The target is an alcohol dehydrogenase from Obtectomera.

Target sequence: MDINSMAVMEWTVKFYKYMSLANGGKGGTIINVSSIFGYRITPFIPYYHASKYAVLGFSKSMGHEKNFQKFGVRVVTLCPGLTHTNLTANPNAWEDLLDEFVEDLQSNYDWQDPSAIGDGTVEIFREGDSGSAWVVEGSRPAEKIKF

Starting nanobody, numbered sequentially along the chain: EVQLVESGGGLVQAGDSLRLSCTASGRTRFIVVMAWFRQAPGKEREFVSVINKKKGRTDYADSVRGRFSISADSAKNTVYLQMNSLKPEDTAVYYCAVIRGISPAAQRLESSAGHWGQGTQVTVSS

All structures and binding effects described here were computed, and none was measured.

## Step 1: Four swaps in CDR1 and CDR3

V33N + I99Q + R100Y + I102A sharply reduced predicted binding relative to the starting design, the initial reference. The binder's Val33 had rested against target Gln106, and its Ile99 backbone had hydrogen-bonded to the same residue. Binder Arg100 had formed a salt bridge with target Asp99, while Ile102 lay against target Pro91, Leu105 and Trp111. The variant could not be placed reliably. Losing both a charge pair and hydrophobic bulk was a plausible cause, but no single swap could be blamed.

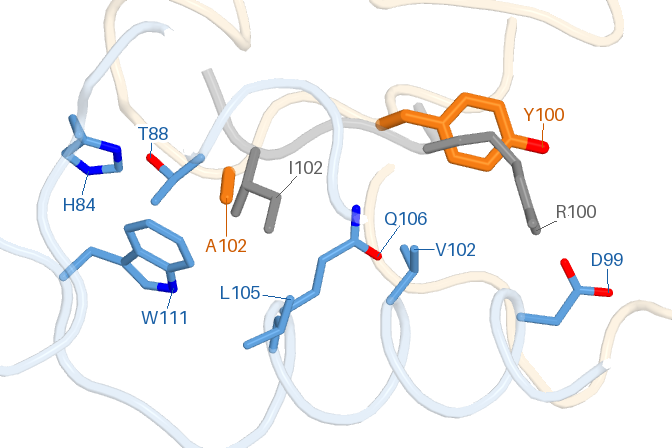
I102A and R100Y, laid onto the earlier pose near target Asp99, Leu105 and Trp111, with old side chains gray, new ones orange and target residues blue. These views use one predicted model apiece and draw its polar contacts as dashes; only those that persist from model to model count as bonds in the text.

## Step 2: Position 32

V32G, in CDR1, was predicted to be very damaging. Valine had sat against Glu103 and Gln106 on a target helix, and with glycine no dependable pose emerged. Removing the side chain altogether may have left a gap or made the loop too flexible.

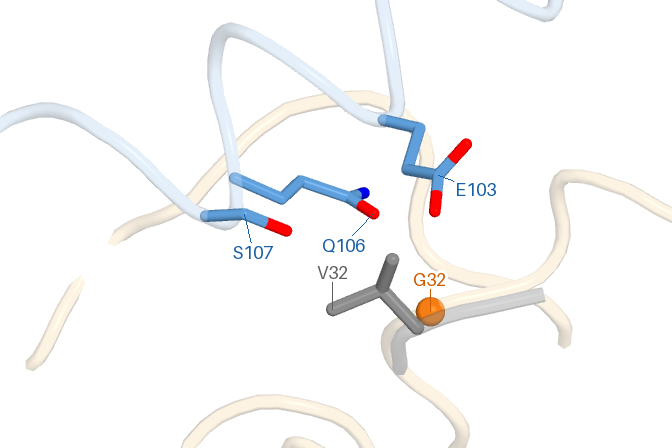
V32G beside target Glu103, Gln106 and Ser107.

## Step 3: Position 33

The V33D variant ranked lower than the reference. Aspartate still leaned on target Gln106, as valine had, and binder Lys55 gained contact with target Ser107. Tucking a carboxylate into the interface probably cost favorable interactions with water, with no salt bridge to repay them.

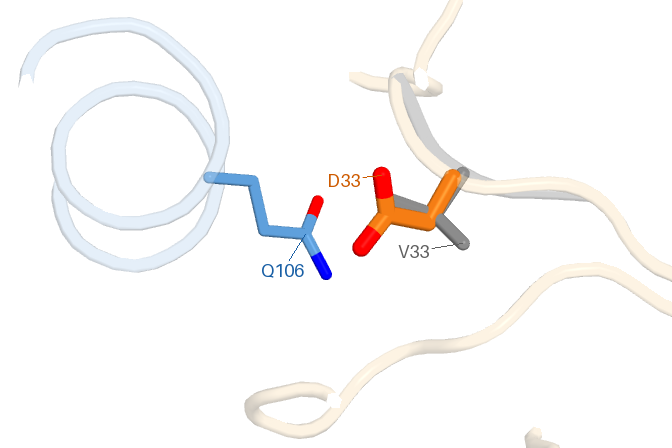
V33D next to target Gln106.

## Step 4: Four swaps in CDR3

I99F + R100I + I102T + R108K was expected to hurt binding badly. Isoleucine at binder position 100 could not pair with target Asp99, and threonine at 102 offered less nonpolar surface to target Leu105 and Trp111. Binder Arg108, which had hydrogen-bonded to target Asn86, changed too. No convincing complex was obtained, so these remained possible causes only.

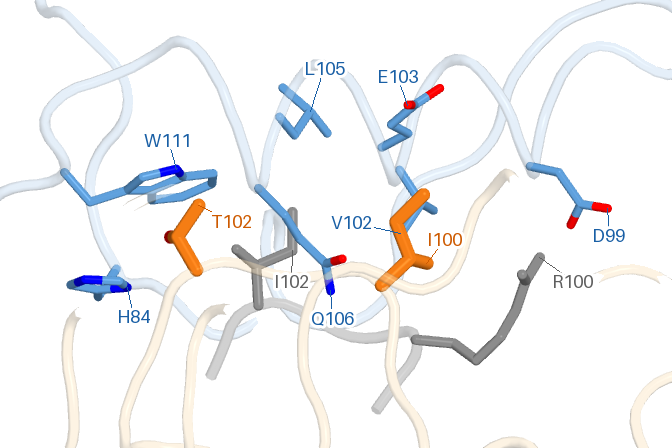
I102T and R100I, overlaid on the earlier pose near target Asp99, Leu105 and Trp111.

## Step 5: Position 108

With R108D, in CDR3, predicted binding improved. The arginine's hydrogen bond to target Asn86 gave way to one between aspartate and target His84, a suitable donor for a carboxylate. Binder Arg100 also settled against target Val102, and binder Pro104 against target Trp111, so the benefit may have come partly from a better-seated loop. This variant became the reference.

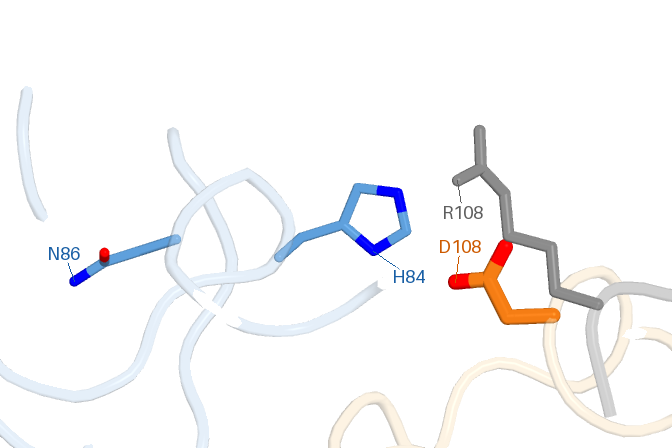
R108D with target His84 and Asn86.

## Step 6: Swaps in all three CDRs

V32A + R57I + G101A + L109R was predicted to be advantageous. Binder Ala32 only grazed target Glu103, Gln106 and Ser107, where valine had made firmer contact. Ile57 gave up the arginine's faint contact with target Asp110, and Arg109 brushed target His84, whereas leucine had had no stable partner. Ala101 kept the glycine's backbone hydrogen bond to target Gln106 and may have stiffened CDR3.

Elsewhere, binder Ile102 gained packing against target Gln106 and binder Ala105 against target His84, while binder Arg100 lost its packing with target Val102. Credit could not be divided among the swaps, and all four entered the reference.

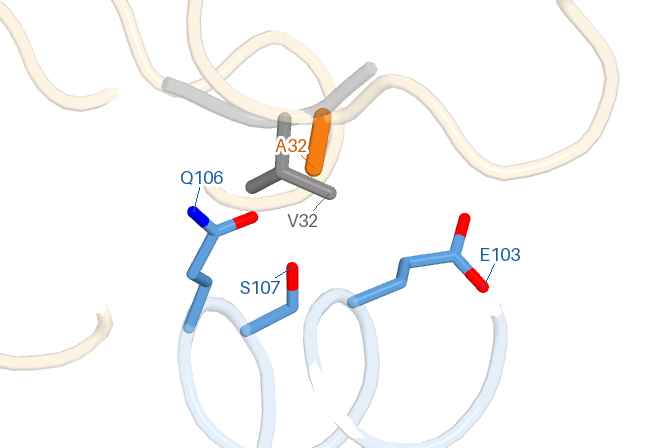
V32A facing target Glu103, Gln106 and Ser107.

## Step 7: Position 31

I31V left predicted binding essentially unchanged. Neither residue at this CDR1 position made lasting contact with the target, which probably explains why removing one carbon mattered little. The reference kept isoleucine.

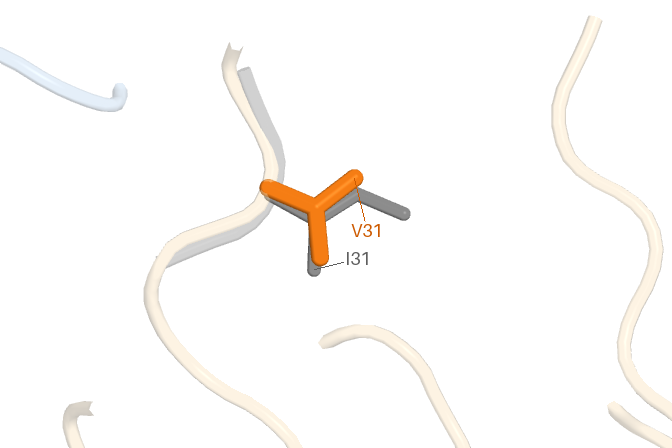
I31V, with no target residue close enough to be drawn.

## Step 8: Position 99

I99V was predicted to be tolerated, ranking about level with the reference. This CDR3 residue bonded to target Gln106 through its backbone, and valine, another branched nonpolar residue, preserved that hydrogen bond. The swap was not carried forward.

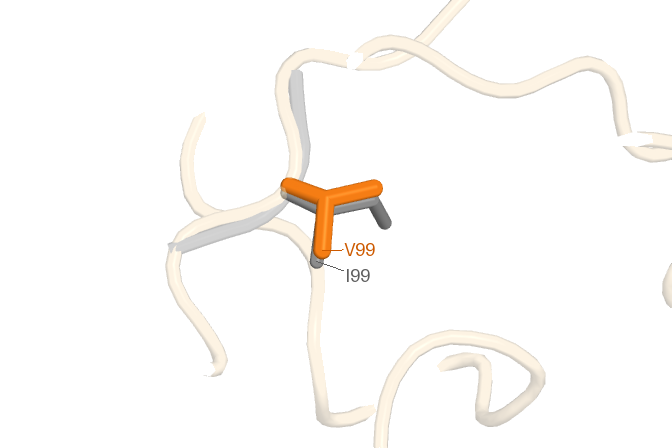
I99V, with no target residue within drawing range.

## Step 9: Positions 55 and 105

Predicted binding fell steeply with K55G + A105D. In CDR2, Lys55 had lain against target Ser107 and hydrogen-bonded to the backbone of target Tyr109. In CDR3, Ala105 had touched target His84. The variant had no trustworthy pose. Glycine could not replace the lysine's long reach, although the aspartate may also have contributed.

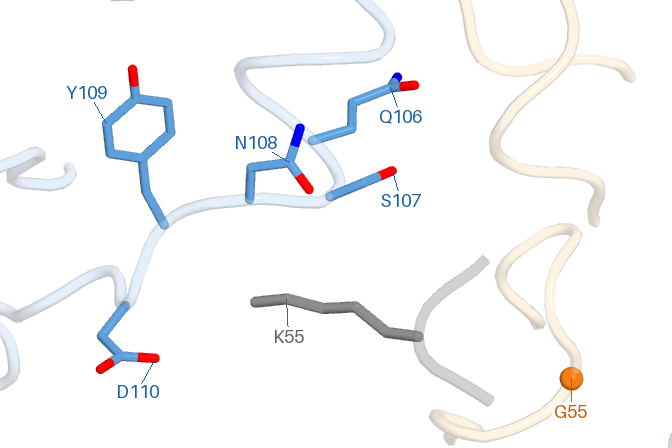
K55G, laid onto the earlier pose beside target Ser107, Tyr109 and Asp110.

## Step 10: Positions 105 and 108

A105E + D108R ranked higher than the reference. Binder Glu105 gave up the alanine's contact with target His84. Binder Asp108 had already lost its steady contact, and the restored arginine made none either. Binder Ile102 lost packing with target Pro91 and Gln106, and binder Ser103 lost a hydrogen bond to target His84.

The gain appeared in CDR2, where Lys55 formed a salt bridge with target Asp110. That pairing may have outweighed the losses, though the contacts did not show how the swaps brought it about. Both were kept in the new reference, undoing step 5.

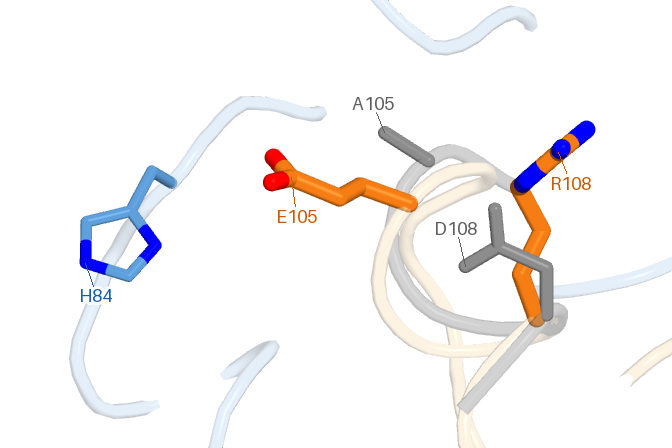
A105E and D108R, shown with target His84.

## Step 11: Four swaps in CDR2 and CDR3

N52S + I99L + R100Q + S103D was predicted to be highly damaging. Binder Asn52 had hydrogen-bonded to the backbone of target Gln106, and binder Ser103 had rested on target Trp111. Binder Ile99 had supplied its backbone bond, while Arg100 by now only skimmed the target helix. No reliable pose remained. A shorter side chain at 52 or a charge beside the tryptophan could have been responsible, but neither was tested alone.

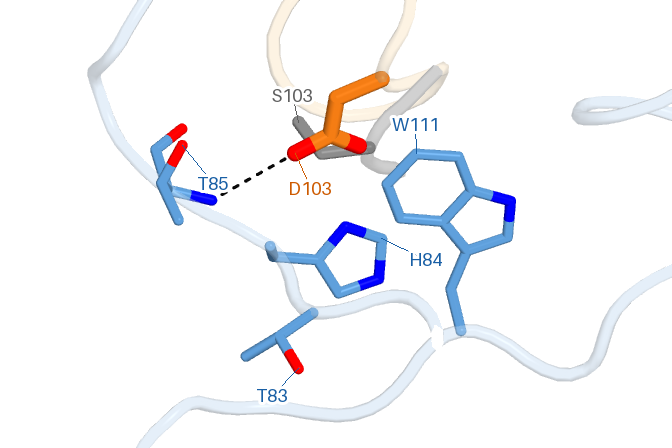
S103D near target His84 and Trp111.

## Step 12: Position 32

A32L ranked far lower than the reference. Leucine pressed against target Glu103, Gln106 and Ser107, which alanine had only grazed, and binder Lys54 gained a hydrogen bond to target Ser107. The added contacts did not explain the result. Together with step 2, it suggested that this spot needed a side chain but had little room for a large one.

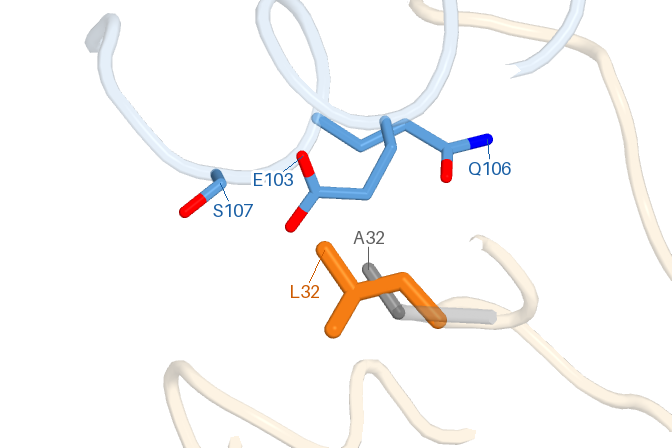
A32L against target Glu103, Gln106 and Ser107.

## Step 13: Swaps in all three CDRs

R27Q + F30M + N52S + I99V reduced predicted binding. Binder position 27 stayed clear of the target, and Val99 kept its backbone bond. Binder Met30 covered target Asp99 and Glu100 but, unlike phenylalanine, missed Glu103. Binder Ser52 lost the asparagine's hydrogen bond to the target Gln106 backbone.

Binder Ala32 and Lys55 gained contacts with target Gln106, but Lys55 lost its salt bridge and binder Lys54 left target Ser107. Since I99V alone had been tolerated, positions 30 and 52 were the likelier causes.

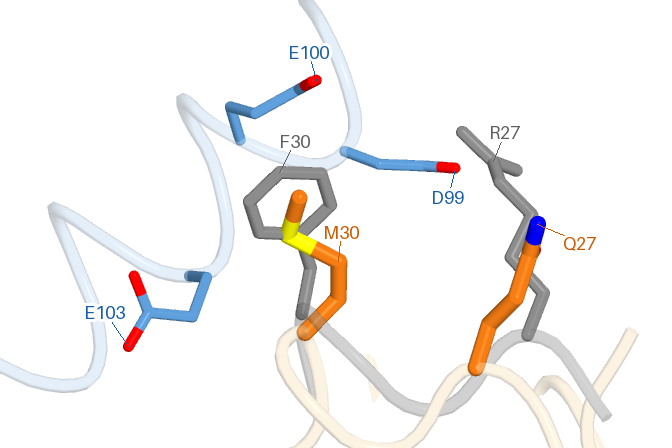
F30M and R27Q, shown with target Asp99, Glu100 and Glu103.

## Step 14: Positions 30 and 105

F30Y + E105S was expected to hurt binding considerably. Binder Tyr30 retained the phenylalanine's contacts with target Asp99, Glu100 and Glu103. Unlike glutamate, binder Ser105 touched and hydrogen-bonded to target His84, and binder Ser103 moved against that histidine too. However, the salt bridge from binder Lys55 to target Asp110 disappeared. As in step 10, that bridge seemed to matter more than contact with His84, although a cost from the tyrosine's hydroxyl could not be excluded.

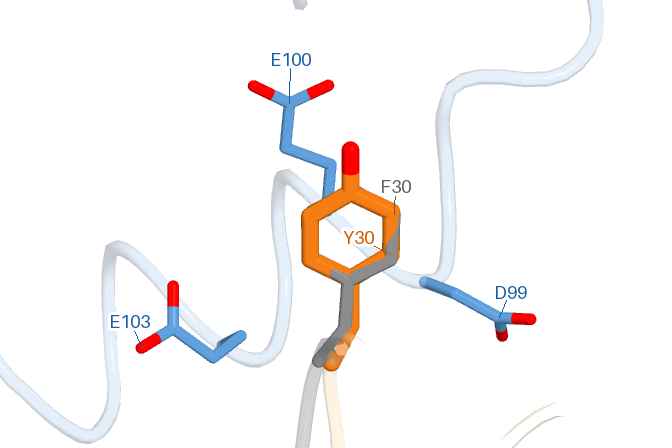
F30Y alongside target Asp99, Glu100 and Glu103.

## Step 15: Positions 55 and 99

With K55E + I99L, predicted binding was greatly reduced. Binder Lys55 had engaged target Ser107, the Tyr109 backbone and Asp110, and the variant could not be positioned with confidence. Glutamate would be expected to repel Asp110 and could not donate the lysine's hydrogen bond. Leucine at binder position 99 was never tried alone, so it may have shared the blame.

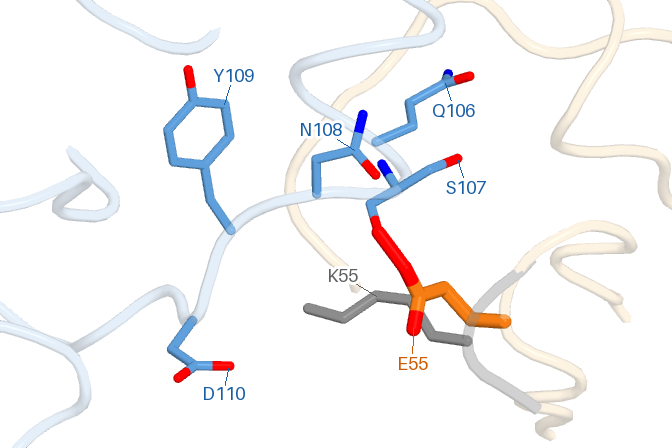
K55E, overlaid on the earlier pose near target Ser107, Tyr109 and Asp110.

## The overall best design

The reference from step 10 ranked highest, far above the start, with a confidently predicted interface. Its net swaps were V32A + R57I + G101A + A105E + L109R.

Final sequence: EVQLVESGGGLVQAGDSLRLSCTASGRTRFIAVMAWFRQAPGKEREFVSVINKKKGITDYADSVRGRFSISADSAKNTVYLQMNSLKPEDTAVYYCAVIRAISPEAQRRESSAGHWGQGTQVTVSS

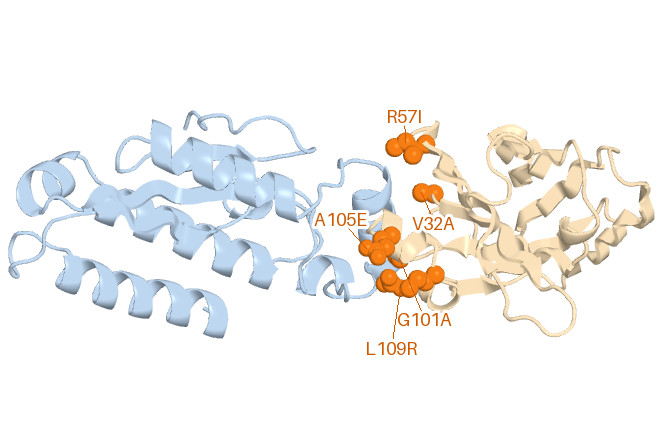
The final complex, with the target pale blue, the binder pale orange and side chains that differ from the start as orange spheres.

## What this target wants

The predictions favored a binder built around target Gln106, with hydrogen bonds from Asn52 and the backbones of residues 99 and 101, and a nonpolar Val33 alongside. In CDR2, they favored Lys54 against target Ser107 and a long, positive Lys55 reaching target Tyr109 and Asp110. In CDR3, the best design placed hydrophobic Ile102 against target Thr88, Val102, Leu105 and Trp111, with compact Ser103 and Pro104 also on that tryptophan. In CDR1, Phe30 spanned target Asp99, Glu100 and Glu103, and position 32 suited alanine or valine. Valine was tolerated at binder positions 31 and 99.

The predictions disfavored glycine or leucine at binder position 32 and aspartate at 33. Replacing Phe30, Asn52, Lys55, Arg100 or Ile102 also looked risky, though that evidence came only from combined swaps. Extra contacts, including those with target His84, did not by themselves ensure better predicted binding.